A minibinder against ribosome-recycling factor

The target was ribosome-recycling factor from Thermomicrobium roseum: MIDEILRDAEQRMKKSIELLRQELAGIRAGRAAPSLLEHLEVNYYGTPTPLNQLATISAPEARLLVVQVWDRNAVSAVEKAIRQSELGLNPSVDGQTLRIQLPPLTEERRRQLVKLVHEEVEETKVAIRNIRRDALADIKELLKNKEISEDDERRAEQRLQDLTNRYIAEADKLGKQKEHDILEI

The starting binder was a minibinder of 91 residues: SSEKELVKRFLSKLGGLLTIDEELKSLSPFDKAMFIEDYKNFLKVRLSFIKDTFEEEEFKYAEELIDNYKDDPEIKKRIDEYVKRLRRRFQ

Predicted starting complex, target first:
Amino acid sequence: MIDEILRDAEQRMKKSIELLRQELAGIRAGRAAPSLLEHLEVNYYGTPTPLNQLATISAPEARLLVVQVWDRNAVSAVEKAIRQSELGLNPSVDGQTLRIQLPPLTEERRRQLVKLVHEEVEETKVAIRNIRRDALADIKELLKNKEISEDDERRAEQRLQDLTNRYIAEADKLGKQKEHDILEI
Amino acid sequence: SSEKELVKRFLSKLGGLLTIDEELKSLSPFDKAMFIEDYKNFLKVRLSFIKDTFEEEEFKYAEELIDNYKDDPEIKKRIDEYVKRLRRRFQ
């Protein structure tokens, strides 16, 4: 009964941490993403055409985008579209391949990413504390129904608090690790 | 314990797109675009954790709203309407 309540609480807390872990992994910070350019409109024979319909876009390195234009005659139009995108990009052209070195992360962008990380860590900690609250209510119901003693209830509450503190610390650890990574890029 | 709580957390962050461009106005166009791509990836992870809560059509529409996000009043209106509708559904 108490062991089942604590086991359920731990499983829910683990799920909260796994969500946080996957959310933070999705923040790729300094990593080039082909999606940045995929919908860029290129004047292709007089028709506005999305770049992903004219080229293969890849990110072979963290701050490098490579655009392999399928039609040799479109290379100049693609280069022009990238230069005029207002993203401050300067493609280097070699045949049908454009290489775009991305600007480094600014300190302002790092601060915005760290803010997002902090918000998510706090949300996770709130979720963990809510799981503790639910489990505590279940333990107190057992006491009310005389299924456990007052001493049993006190011991269970301490175990629940220790469990909660462990998962709060894990959330903080994940956030600090990600913040450190963002600031070192 | 509730799938409803995870949905509410998703809707709160999805609604963040309504103000994101103003909040990021101090960033260069490049840094803003890159932050929004990270934010979209974040939203998709959160959406994936509630996939079974939604009908397939509803899940696909949420993905569409995220993927096609632009700083455009019509797109923001669709997001706002979606968030309000789902908040009523998952009260």

The site was largely helical. The target offered a hydrophobic patch around L36, L87, L89 and L102, a neighboring stretch bearing R109, L113 and L116, and an acidic cluster of E23, E120 and E123 near L19. The binder's second helix made most of the contacts, and its first helix added salt bridges. All structures and outcomes here were computed, and none was confirmed by experiment. Each variant was built on and compared with the baseline, the best design up to that point.

The F49Y variant was predicted to leave the binder about as able to bind the target, and it was not kept. On the second helix, F49 had rested against target E18, L19 and Q22. Tyrosine held only the L19 contact, but preserving the aromatic ring may have been enough.

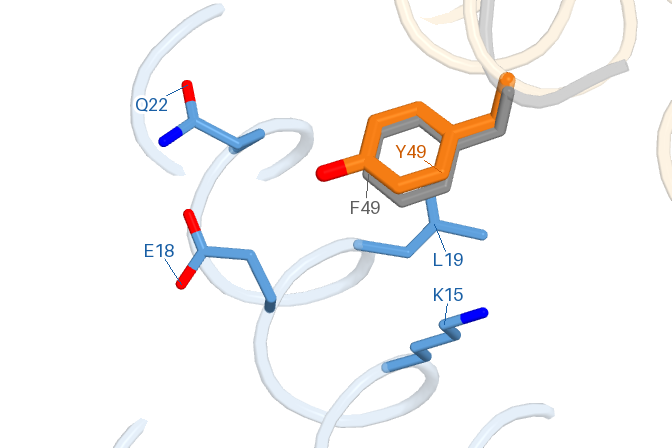
F49Y beside target K15, E18, L19 and Q22, with the old side chain in gray, the new one in orange and target residues in blue. The close-ups each come from a single predicted structure, whose polar contacts are dashed; the text goes by what most predictions agree on, which may be fewer bonds.

M34Y/D38W was evaluated for its effect on binding, and the prediction was favorable, so it became the baseline. Both swaps sat on the second helix. Y34 preserved methionine's packing against target L36 and R109 and added hydrogen bonds to the target backbone at R28 and R31. W38 gave up aspartate's backbone hydrogen bonds and lay against target R109 and L113, whose nonpolar carbons could suit a broad ring. This variant alone could not show which swap mattered.

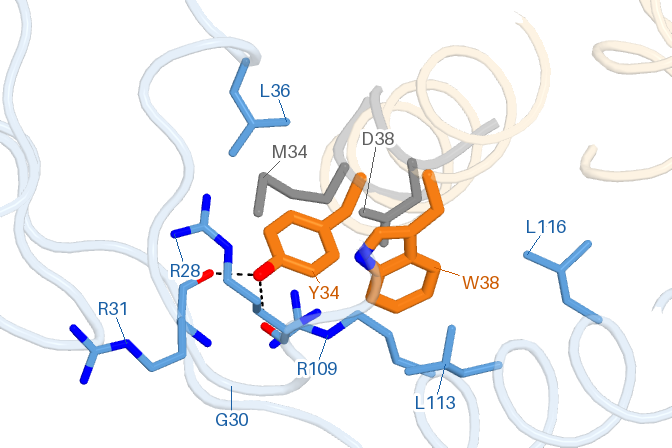
M34Y/D38W among target R28, R31, L36, R109, L113 and L116.

For R46M/D67Q, the predicted outcome was a loss of affinity. Binder R46 had formed salt bridges with target E23, E120 and E123, whereas methionine retained only the packing against target L19. On the third helix, Q67 gained hydrogen bonds to target H39. Removing a positive charge from the acidic cluster was the likelier cause, although the swaps were not tested separately.

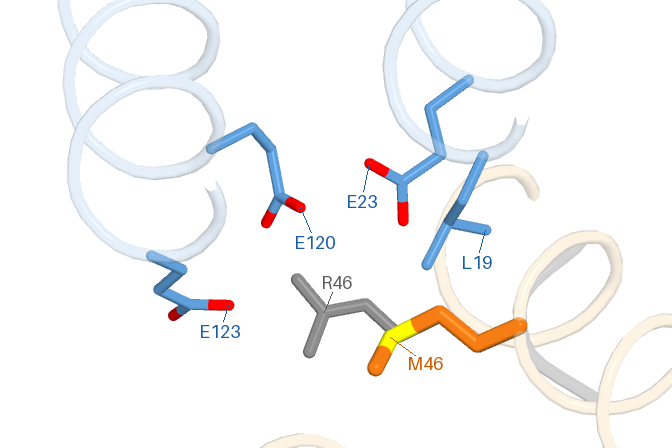
R46M with target L19, E23, E120 and E123.

S2P/Y34M was classified as roughly neutral for predicted affinity, leaving the baseline unchanged. At the start of the first helix, proline touched target R12 as serine had. M34 lost tyrosine's backbone hydrogen bonds while staying against target L36 and R109, which suggested that those bonds were dispensable.

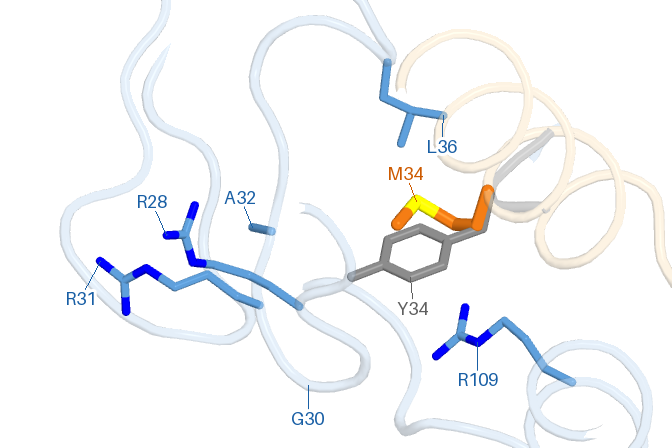
Y34M, from S2P/Y34M, near target R28, R31, L36 and R109.

Y34M alone was computed to be slightly affinity-enhancing and was carried forward. Again the hydrogen bonds to target R28 and R31 disappeared and the packing remained, so the contacts did not explain the small gain. The new baseline differed from the start only by D38W, which tied the earlier improvement to the tryptophan.

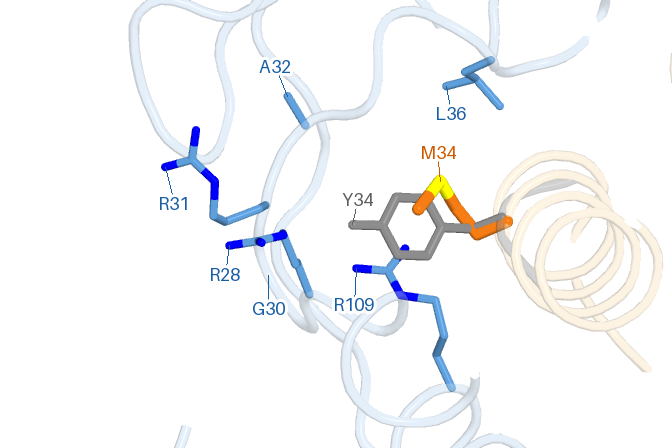
Y34M alone, near target R28, R31, L36 and R109.

The F49K variant was expected to leave the binder far less able to bind the target. In this baseline, F49 covered target K15, E18, L19 and Q22. Lysine instead made a hydrogen bond to target Q22 and a salt bridge to target E23. These apparently could not replace a ring lying across a leucine and the carbon stems of its polar neighbors.

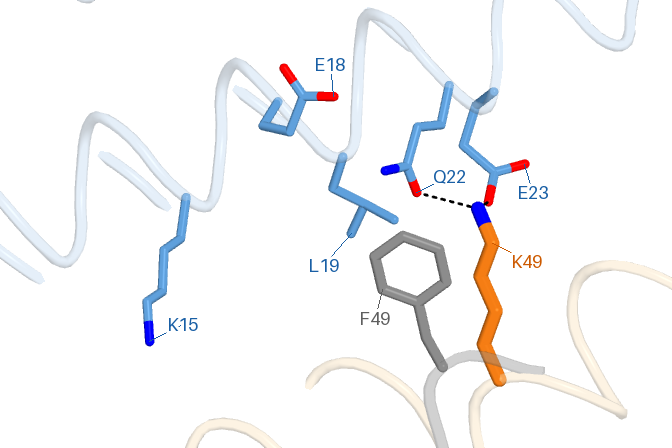
F49K with target K15, E18, L19, Q22 and E23.

When N68F was evaluated, the predicted effect on binding was strongly unfavorable. N68, on the third helix, had only grazed target H39. The variant could not be placed reliably on the target, so no new contacts were available to explain the result.

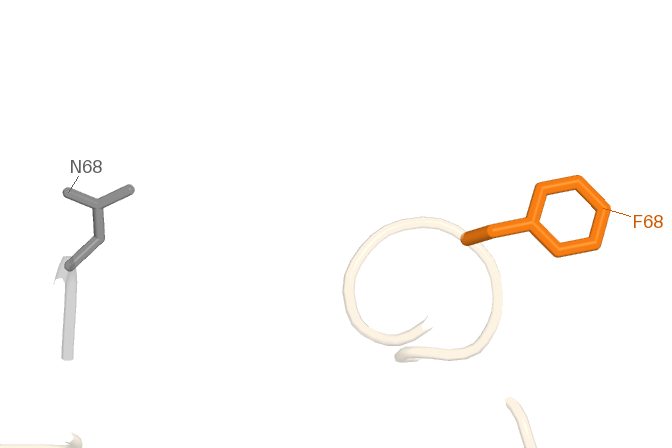
N68F, with the old binder laid onto the new pose and no target residue close enough to draw.

For S2A, the prediction was essentially no change in affinity, and serine stayed. Binder S2 had brushed target R12 and K15, and alanine brushed only R12. A position so loosely engaged probably had little to gain or lose.

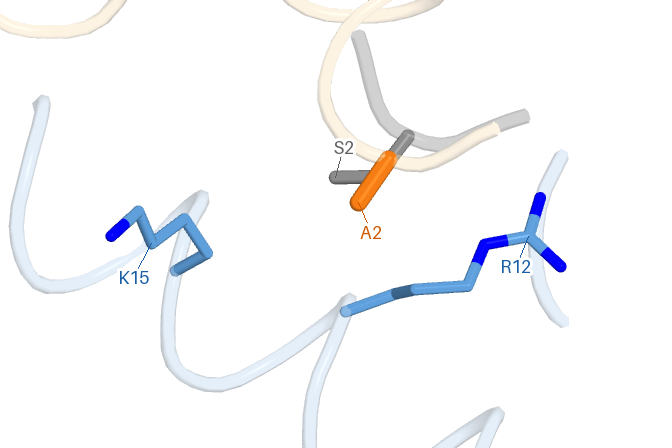
S2A beside target R12 and K15.

K13H was classified as strongly reducing predicted affinity. From the first helix, K13 had formed a salt bridge with target E120, which histidine exchanged for a hydrogen bond to target E123. Binder E5, L6 and R9 also lost contacts. Being shorter and mostly uncharged, histidine was probably a poor partner for the acidic cluster.

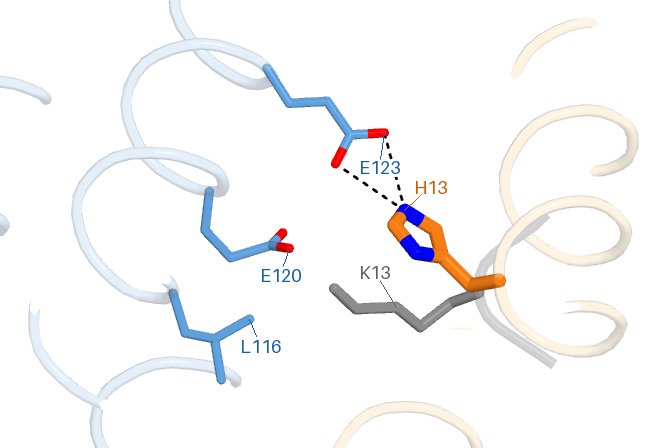
K13H with target L116, E120 and E123.

F49Q was computed to be strongly affinity-reducing. The ring's packing across target K15, E18, L19 and Q22 dwindled to a faint touch on L19, and the binder shifted its pose. Together with the tyrosine and lysine variants, this suggested that position 49 needed an aromatic surface that flexible polar side chains could not supply.

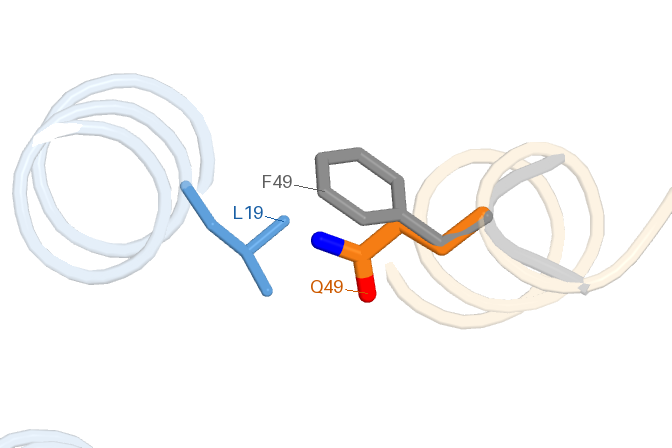
F49Q near target L19, with the old binder laid onto the new pose.

The A33F variant was predicted to leave the binder less able to bind the target. On the second helix, alanine had scarcely reached target L36 and L87, and phenylalanine packed against both. However, binder F30 lost its contact with target L36, and binder L27 and F35 lost contacts too. The added ring may have competed for a patch that was already occupied.

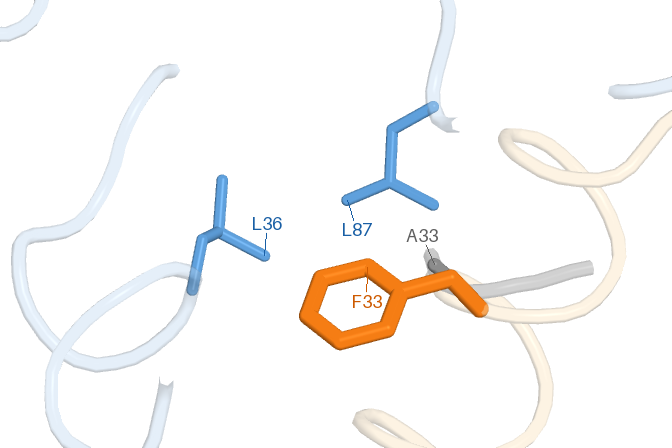
A33F beside target L36 and L87.

K13R/M34E drew an unfavorable prediction for binding. R13 extended lysine's pairing with target E120 to include E119 and E123. E34 formed a salt bridge with target R63 but gave up methionine's packing against target L36 and R109. The lost hydrophobic contact may have outweighed the new charge pairs, though neither swap was isolated.

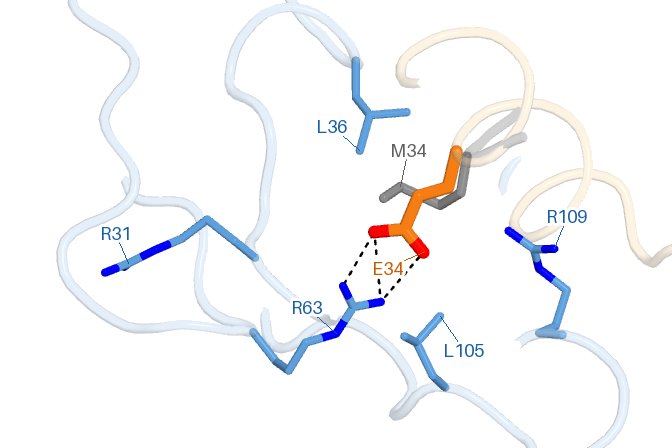
M34E among target R31, L36, R63, L105 and R109.

For E23K/F35V/D67N/N68F, the predicted outcome was a slight gain of affinity, and all four swaps entered the baseline. Binder position 23, on the first helix, made no stable target contact before or after. On the second helix, the smaller V35 kept target Q112 but lost L116. On the third, N67 and F68 turned glancing contacts with target H39 into packing, and F68 also reached target P50. No single swap could be credited. N68F had fared far worse alone, so its effect seemed to depend on the accompanying swaps.

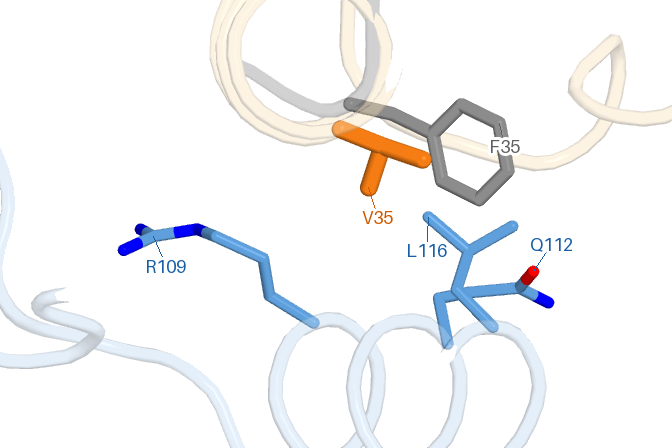
F35V with target R109, Q112 and L116.

E5D/N41T/N67Q/F68T was computed to be about affinity-neutral and was not kept. On the first helix, D5 preserved the salt bridge to target R12. On the second, T41 lost a hydrogen bond to the backbone of target E23, but kept target G26 and added I27. Q67 only skimmed target H39, and T68 had no lasting contact. The third helix's packing may therefore have mattered little, unless the other swaps compensated.

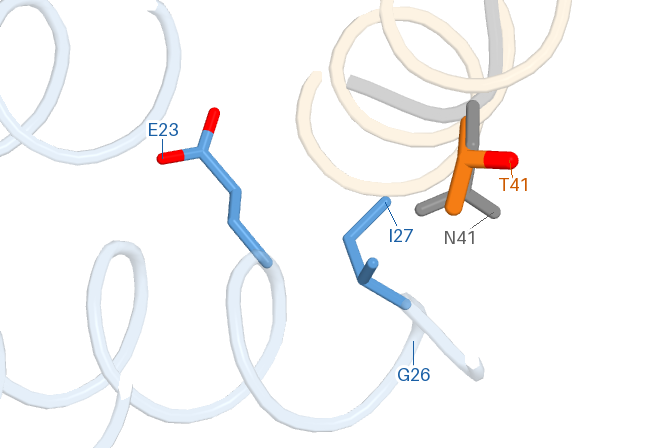
N41T beside target E23, G26 and I27.

The best design overall carried E23K/F35V/D38W/D67N/N68F and ranked far above the start in the predictions: SSEKELVKRFLSKLGGLLTIDEKLKSLSPFDKAMVIEWYKNFLKVRLSFIKDTFEEEEFKYAEELINFYKDDPEIKKRIDEYVKRLRRRFQ

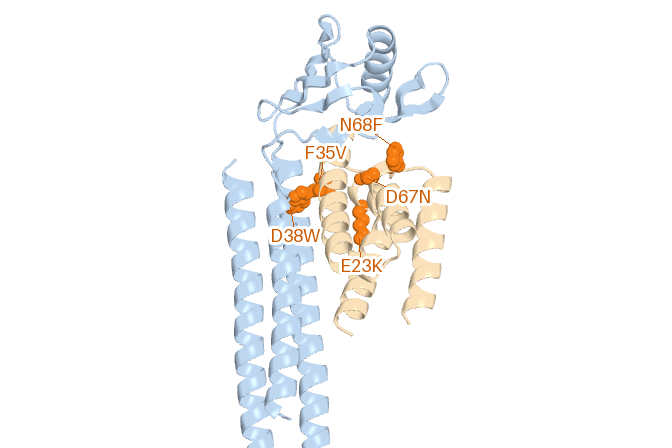
The whole final complex, with the target in pale blue, the binder in pale orange and side chains that differ from the start as orange spheres.

Against this target, the predictions favored a binder whose second helix laid large nonpolar side chains along the site. The clearest cases were tryptophan at 38, against target I27, L113 and L116, and an aromatic ring at 49, over target L19. Methionine at 34 suited target L36 and R109, with tyrosine close behind. Binder F30 filled the hydrophobic patch and binder D31 paired with target R109, although neither was varied. The target's acidic cluster appeared to call for long, positively charged partners, most directly at binder K13, probably at R46, and by its contacts alone at R9.

The predictions disfavored flexible polar residues at binder position 49, histidine at 13, a bulky ring at 33 and phenylalanine introduced alone at 68. Less certainly, they disfavored an acid at 34 and loss of the charge at 46. Across these variants, extra hydrogen bonds or salt bridges did not appear to repay the loss of central nonpolar packing.